# Substitutions in an antibody Fv against an XRE-family helix-turn-helix domain

The target was a DNA-binding transcriptional regulator from Lactobacillales, or its XRE-family helix-turn-helix domain: MKNKVRGYRTMGGYNQKQLADILEITPQSLSAKENGRRSFNDFEKVLLLDLFKEIEPELTIDKLFFDQEVSKS

The starting antibody Fv was: VH: EVKLVESGEGLVKPGGSLKLSCAASGFTIKNQLMSWVRQTPEKRLDWVAYIIEILNSIYYADTVKGRFTISRDNARNTLYLQMSSLKSEDTAMYYCTRDETIDHKLFMGVWGTGTTVTVSS VL: DIVMTQSQKFMSTSVGDRVSVTCKASQNIMRKVAWYQQKSGQSPKVVIYSASNRFSGVPDRFTGSGSGTDFTLTISNVQSEDLAEYFCHQDYDESRTFGGGTKLEIK

Predicted starting complex, target first:
């Protein structure tokens, strides 16, 4: 649900169009997924982890994608 | 040399069970995207299931969901497919595969040699 | 499930010719298509990934093209060793569906 994709994308120097091209999705779809309106699928998660490990080699799926939803309490 | 070798071929009756193995060599299956793909007698390729350990994710085709279980044993470097409630439609050559990533693009770059499952009365 | 359609089940060609194998997706899948070659008695092998990227060791006479819904594998200067069945495959969603296959025959 929540994720750090925008943060890692920015650290890597990618704009949304560039990252969307890498994932082979539209920039609109990427924007929705970064904002939590839509979920990344398993293949997108694999590719994102592969890409962002170039920045942070010990990056885990749990760190990149929160393993629980942000509570609205 | 990177290799995948399936085993566990069998002739079973409808409703029966069978367990397939896929032994990997030349790489460690831990954290790999591994799949089972089957080829029917009509030569149609059907994707069956994948397991992605690094995501803790398993996914099944609707046609096998609830009847098949994909699993792995990292110590034996082996992928498994436990099949139950088998139907004649499950008759096929079963391949295991490993996805590869080049320039952040996925594809099934390694295929096993296949093992035959026949479901017949 | 995303349906991948290869409308030609069989195609005949001659050595030295140019042949195009087509594949149509039931929805926009961007460039998330791979092409697999299967020779008789062998396992499938990838030849093209991401619509147009040639896998290592694949001759440059194999070209992939297309995006969205319409994809093509073109083999120029066909050789007898290209006799095989060709399958398109999508990784756009988790259903990972294949086309029905196109068998290339040398006449």

The site combined a helical surface, including Phe43, Val46 and Leu47 and bordered by acidic residues, with loop residues Glu24 to Thr26 and Asn41. The heavy chain mainly covered the helices, while the light chain met the loops and shared Phe43. Antibody residues are labelled heavy-chain or light-chain and numbered sequentially along each chain; all other residues are the target's.

All structures and binding effects here were computed, and none has been tested by experiment. Each round altered the template, the best design up to that point, and was compared with it.

Round 1. Light-chain R31K was predicted to leave binding about the same. Arginine and lysine are both long and positive, and either one only grazed target Glu24 from this CDR-L1 position. Light-chain Glu94 lost its packing against Asn41, at no evident cost. The starting design remained the template.

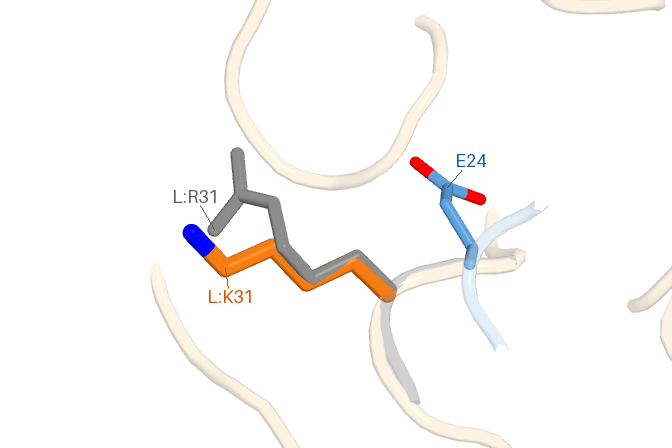
Light-chain R31K near target Glu24, with the old side chain gray, the new one orange and target residues blue. Dashes in these pictures mark polar contacts in a single prediction; the discussion ignores those that don't recur across predictions.

Round 2. Heavy-chain H104R made little difference to predicted binding and was not kept. In CDR-H3, the histidine had packed against target Ile22 and Leu51 and hydrogen-bonded to Asp50. Arginine preserved the packing and traded that bond for a salt bridge with Glu54, while heavy-chain Lys105 lost its bond to the Ile22 backbone. These changes may have roughly cancelled.

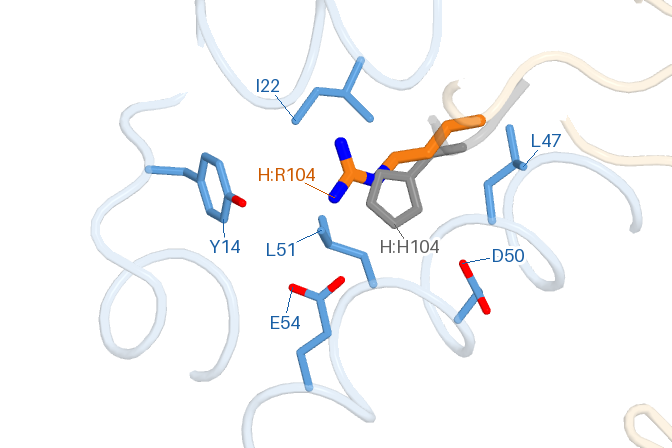
Heavy-chain H104R with target Ile22, Asp50, Leu51 and Glu54.

Round 3. With light-chain S50N, predicted binding was essentially unchanged, and so was the template. The CDR-L2 serine had hydrogen-bonded to target Glu24, which asparagine hardly reached. Heavy-chain CDR-H3 gained contacts with Val46, Asp50 and Glu54, while heavy-chain Lys105 and light-chain Glu94 lost some of theirs. The serine's bond appeared dispensable.

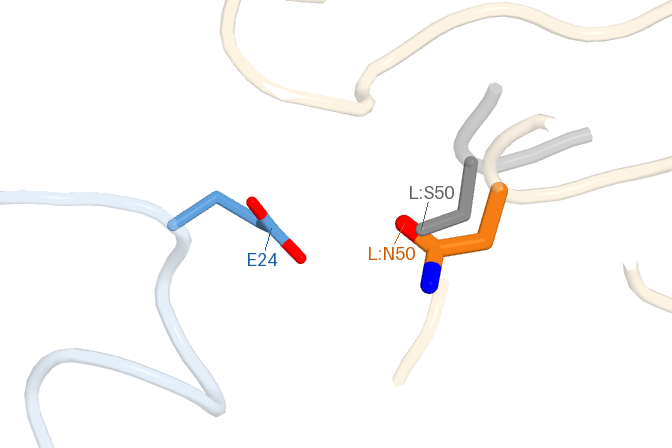
Light-chain S50N beside target Glu24.

Round 4. Heavy-chain K105Y with light-chain M30L was predicted to bind worse and was discarded. The lysine had formed a salt bridge with target Glu24 and hydrogen bonds to the Asp21 and Ile22 backbones; uncharged tyrosine only brushed Glu24. Light-chain Leu30 lay against Ile25 and Thr26, where methionine had covered Glu24 and Ile25. Heavy-chain His104 also lost Asp50 and Leu51. The missing lysine contacts were a plausible cause, although neither substitution was tried alone.

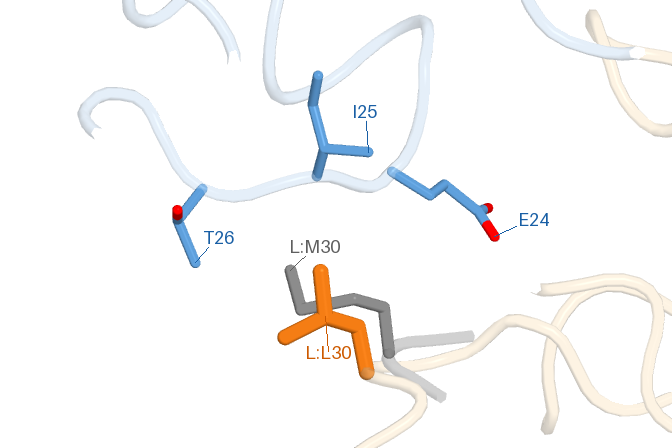
Light-chain M30L with target Glu24, Ile25 and Thr26.

Round 5. Heavy-chain I52M and light-chain D93F together were predicted to bind about as well as the template, which stayed. Methionine in CDR-H2 kept isoleucine's hydrophobic contact with target Val46 and also reached Asp42. In CDR-L3, phenylalanine skimmed Asn41 and Phe43 just as aspartate had, so the added ring apparently found little surface to bury.

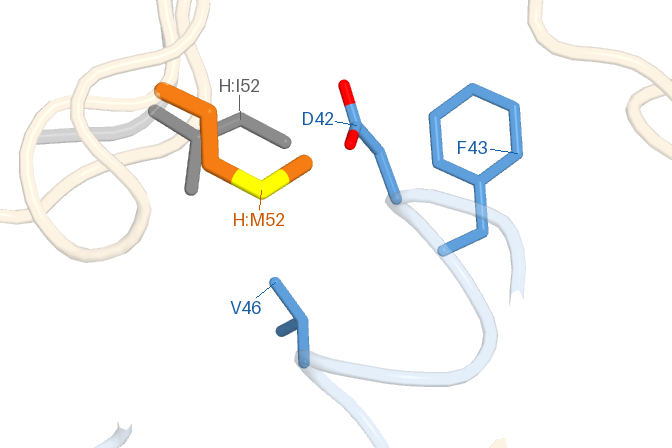
Heavy-chain I52M with target Asp42, Phe43 and Val46.

Round 6. The combination of heavy-chain L55Q with light-chain R31D and Y92W was predicted to bind far worse and was dropped. The leucine had nestled against target Asp42, Lys45, Val46 and Ile61, whereas polar glutamine held no stable contact. Light-chain Asp31 put negative charge near Glu24, and light-chain Trp92 lacked the tyrosine's backbone hydrogen bond to Asn41. The antibody shifted on the target, and heavy-chain Ile54 left Leu49. Lost hydrophobic packing and charge repulsion could both have contributed.

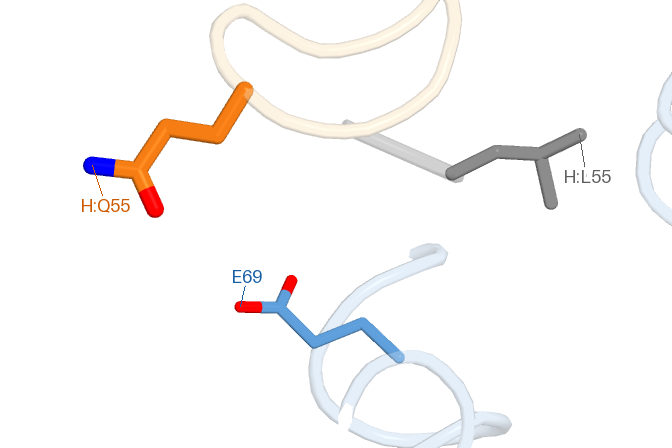
Heavy-chain L55Q and target Glu69, with the old binder superimposed on the new pose.

Round 7. Heavy-chain H104Y with light-chain M30F was predicted to bind better and became the template. Tyrosine kept histidine's packing against target Ile22 and Leu51, lay against Asp50 instead of hydrogen-bonding to it, and bonded to Glu54. Phenylalanine covered Glu24 and Ile25, as methionine had. The backbone of light-chain Arg31 gained a hydrogen bond to Glu24, while light-chain Ser50 lost its own and heavy-chain Lys105 gave up some contacts. Broad aromatic rings may have fitted these surfaces more closely, but the gain could not be assigned to either one.

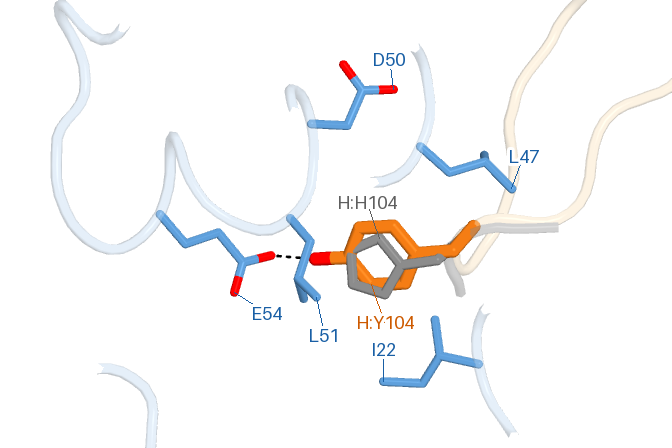
Heavy-chain H104Y with target Ile22, Asp50, Leu51 and Glu54.

Round 8. Heavy-chain I52K and L55R, together with light-chain R31P, gave a variant predicted to bind far worse, and it was set aside. It could not be placed reliably on the target, so its contacts were unknown. Both heavy-chain substitutions put charges where hydrophobic side chains had met target Val46. Proline, which restricts the backbone and lacks an amide hydrogen, replaced a residue whose backbone had bonded to Glu24. Any of these might have disrupted the fit.

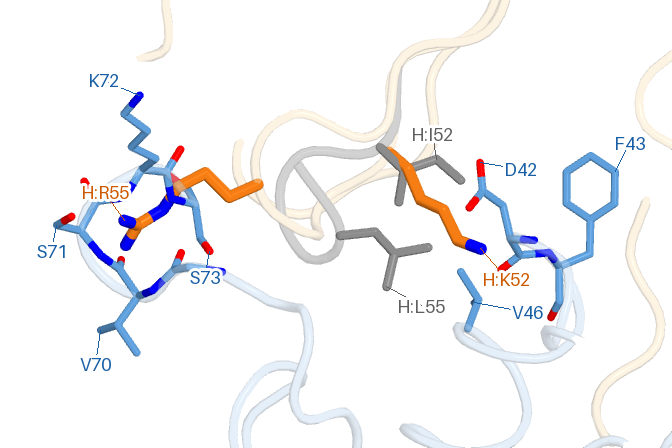
Heavy-chain L55R and I52K, overlaid on the template's pose, with target Asp42, Phe43, Val46 and Glu69 to Ser73.

Round 9. Predicted binding was worse with heavy-chain L33I, Y50R and I54W, so the template stood. Heavy-chain residue 33, in CDR-H1, moved from target Phe43 to Val46. Arginine kept the tyrosine's packing against Asp42 and Phe43 and replaced its hydrogen bond to Asp42 with a salt bridge. Tryptophan met Val46 rather than Leu49, and heavy-chain Leu55 lost Val46. The salt bridge may have been too little to offset this rearranged hydrophobic packing.

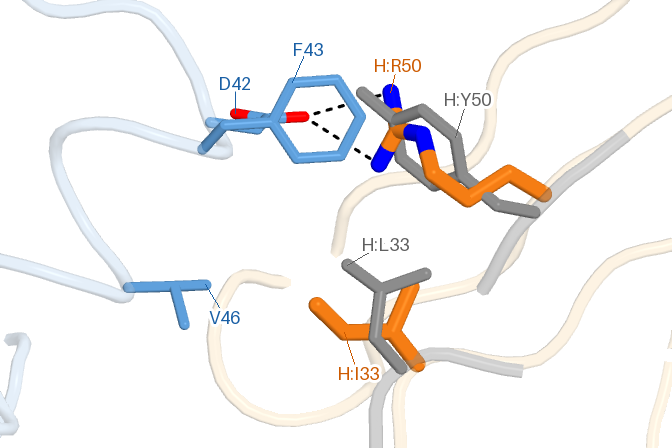
Heavy-chain Y50R and L33I with target Asp42, Phe43 and Val46.

Round 10. Heavy-chain L55I and N56G had no clear effect on predicted binding and were not adopted. Isoleucine, as large and hydrophobic as leucine, touched the same target residues: Asp42, Lys45, Val46 and Ile61. Asparagine had only a glancing contact with Lys72, so glycine probably had little to lose.

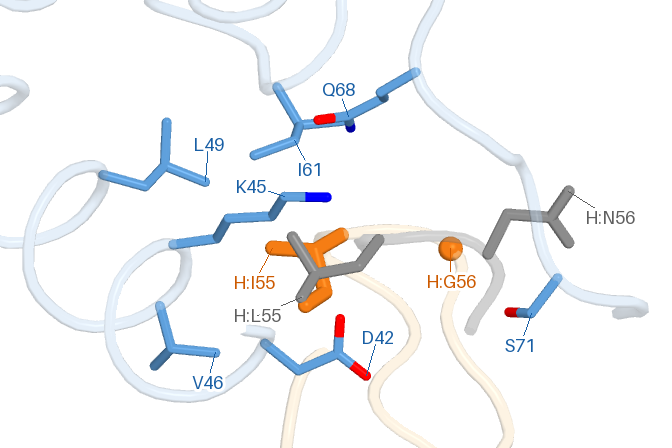
Heavy-chain L55I and N56G with target Asp42, Lys45, Val46 and Ile61.

Round 11. Heavy-chain Y104A plus light-chain K32R was predicted to bind worse and was not carried forward. Alanine was too short to keep the tyrosine's contacts with target Asp50, Leu51 and Glu54, and only brushed Ile22 and Leu47. Arginine reproduced the lysine's hydrogen bond to the Leu23 backbone and its packing against Glu24. That made the missing heavy-chain side chain the likelier cause.

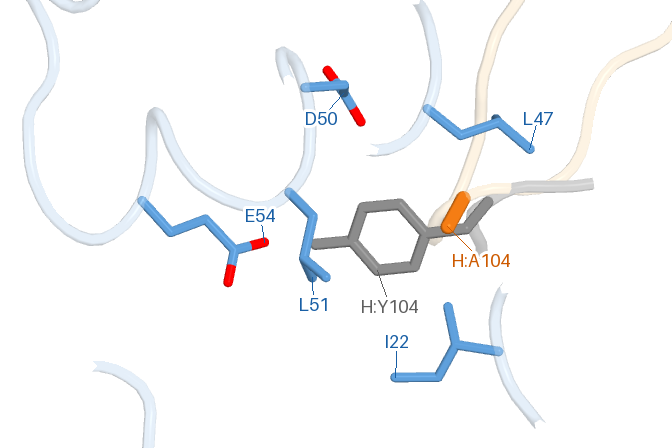
Heavy-chain Y104A with target Ile22, Leu47, Asp50, Leu51 and Glu54.

Round 12. Light-chain R96Q was predicted to bind better, and the variant took over as the template. Both side chains rested against target Phe43 from CDR-L3. With glutamine present, light-chain Asp91 also packed against Phe43, and light-chain Glu94 against Asp42. A shorter, neutral side chain may have let the loop settle closer while avoiding a buried charge beside the ring.

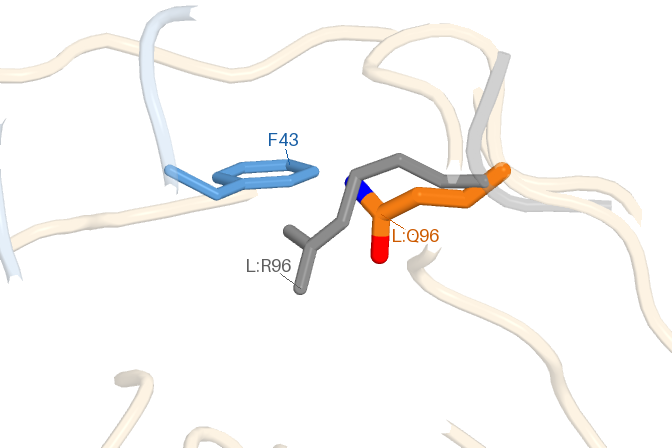
Light-chain R96Q beside target Phe43.

Round 13. Light-chain R31K, now on the newer template, was predicted to bind about equally well and was not kept. Arginine and lysine made the same hydrogen bond to target Glu24 through their backbone, which probably explained why the swap mattered so little.

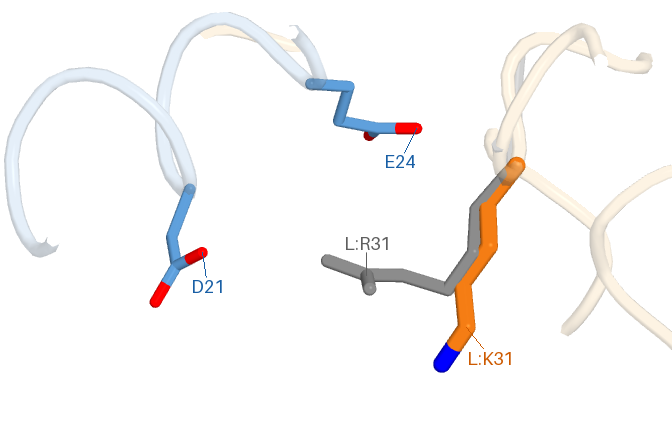
Light-chain R31K with target Asp21 and Glu24.

Round 14. The pairing of heavy-chain Y50H and light-chain Y92N was predicted to bind worse, leaving the template in place. The shorter histidine still touched target Phe43 but lost both the packing and the hydrogen bond that tyrosine had made with Asp42. Asparagine preserved the light-chain backbone bond to Asn41. The heavy-chain loss was the more likely cause, despite new contacts from heavy-chain Ile52 to Asp42 and from light-chain Lys32 to the Glu24 backbone.

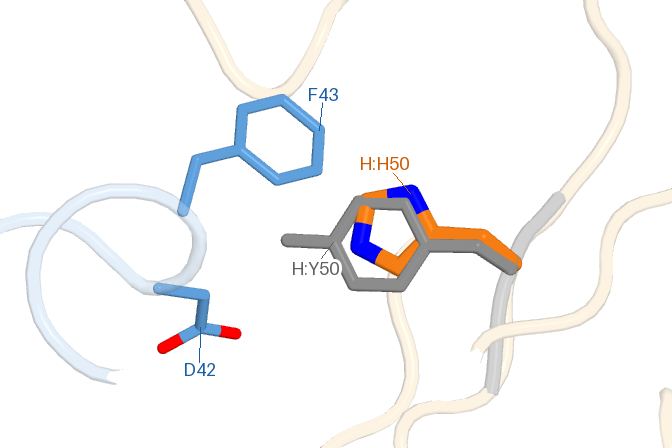
Heavy-chain Y50H with target Asp42 and Phe43.

Round 15. Light-chain Y92M left predicted binding much as it was, and the template kept its tyrosine. The hydrogen bond to target Asn41 came from the backbone and survived with methionine. The ring therefore seemed unnecessary, although the bond had been absent in the tryptophan variant of round 6.

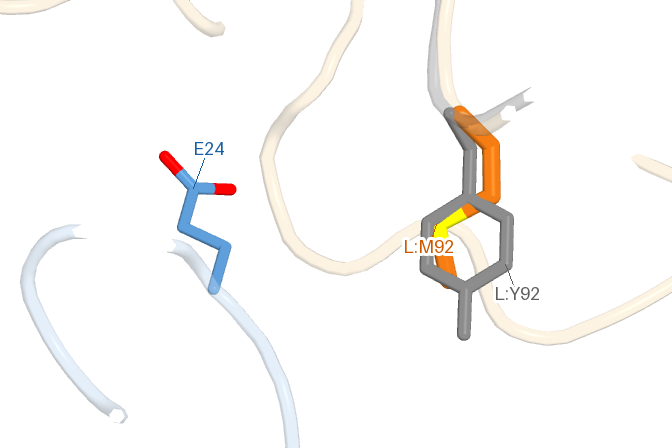
Light-chain Y92M with target Glu24.

Round 16. Heavy-chain Y104E was predicted to bind about the same and did not replace the template. Glutamate kept the packing against target Ile22 and Leu51, but lost the hydrogen bond to Glu54 and brought negative charge near both Asp50 and Glu54. The contacts did not explain why this cost so little. Across the variants tried here, reaching Ile22 and Leu51 seemed to matter more than charge.

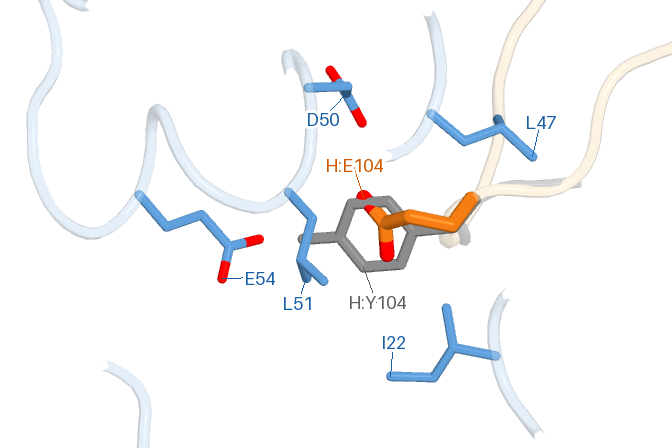
Heavy-chain Y104E with target Ile22, Asp50, Leu51 and Glu54.

Round 17. Heavy-chain L55I with light-chain R31K and D91N was predicted to bind better and became the template. The contacts were unchanged: isoleucine met target Asp42, Lys45, Val46 and Ile61, the lysine backbone bonded to Glu24, and asparagine lay against Phe43. The first two substitutions had appeared in neutral rounds, which pointed to D91N, perhaps because it removed a charge beside Phe43. It was never tried alone, so that remained an inference.

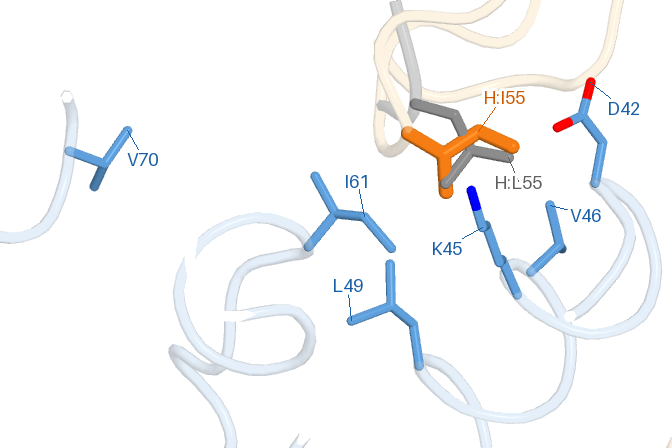
Heavy-chain L55I with target Asp42, Lys45, Val46 and Ile61.

The design from round 17 was the best overall, with a confidently modelled interface, and was predicted to bind far better than the start. It carried heavy-chain L55I and H104Y and light-chain M30F, R31K, D91N and R96Q: VH: EVKLVESGEGLVKPGGSLKLSCAASGFTIKNQLMSWVRQTPEKRLDWVAYIIEIINSIYYADTVKGRFTISRDNARNTLYLQMSSLKSEDTAMYYCTRDETIDYKLFMGVWGTGTTVTVSS VL: DIVMTQSQKFMSTSVGDRVSVTCKASQNIFKKVAWYQQKSGQSPKVVIYSASNRFSGVPDRFTGSGSGTDFTLTISNVQSEDLAEYFCHQNYDESQTFGGGTKLEIK

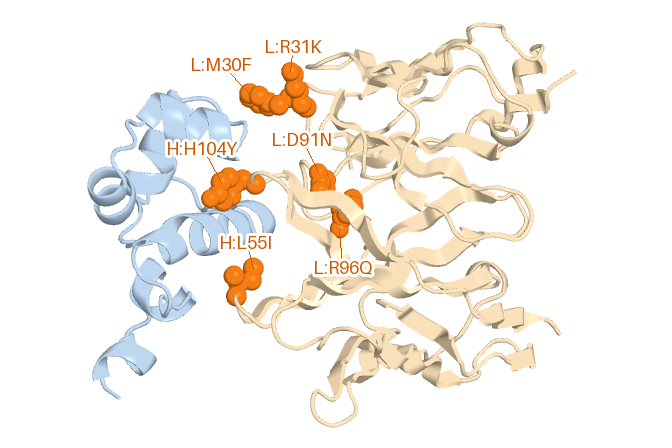
The final complex, with the target pale blue, the binder pale orange and side chains that differ from the start as orange spheres.

The predictions favored hydrophobic cover over the target's helices: heavy-chain Leu33 and Leu106 at Phe43, heavy-chain Ile52 or methionine at Val46, heavy-chain Ile54 at Leu49, and leucine or isoleucine at heavy-chain 55. Around Phe43 they preferred neutral amides, most clearly light-chain Gln96 and probably light-chain Asn91. Target Asp42 was well served by hydrogen bonds from heavy-chain Tyr50 and Ser57, and heavy-chain 104 appeared to need enough length to reach Ile22 and Leu51.

At the target's loops, the favored design placed light-chain Phe30 against Glu24 and Ile25 and light-chain Lys32 by the Leu23 backbone, while light-chain 31 and 92 bonded through their own backbones. Heavy-chain Lys105 seemed worth keeping, though it had no steady contact in the final model. With the caution that every predicted loss involved several substitutions, the changes to avoid were polar or charged residues at heavy-chain 55, lysine at heavy-chain 52, reshaping heavy-chain 33, 50 and 54, alanine at heavy-chain 104, and aspartate or proline at light-chain 31.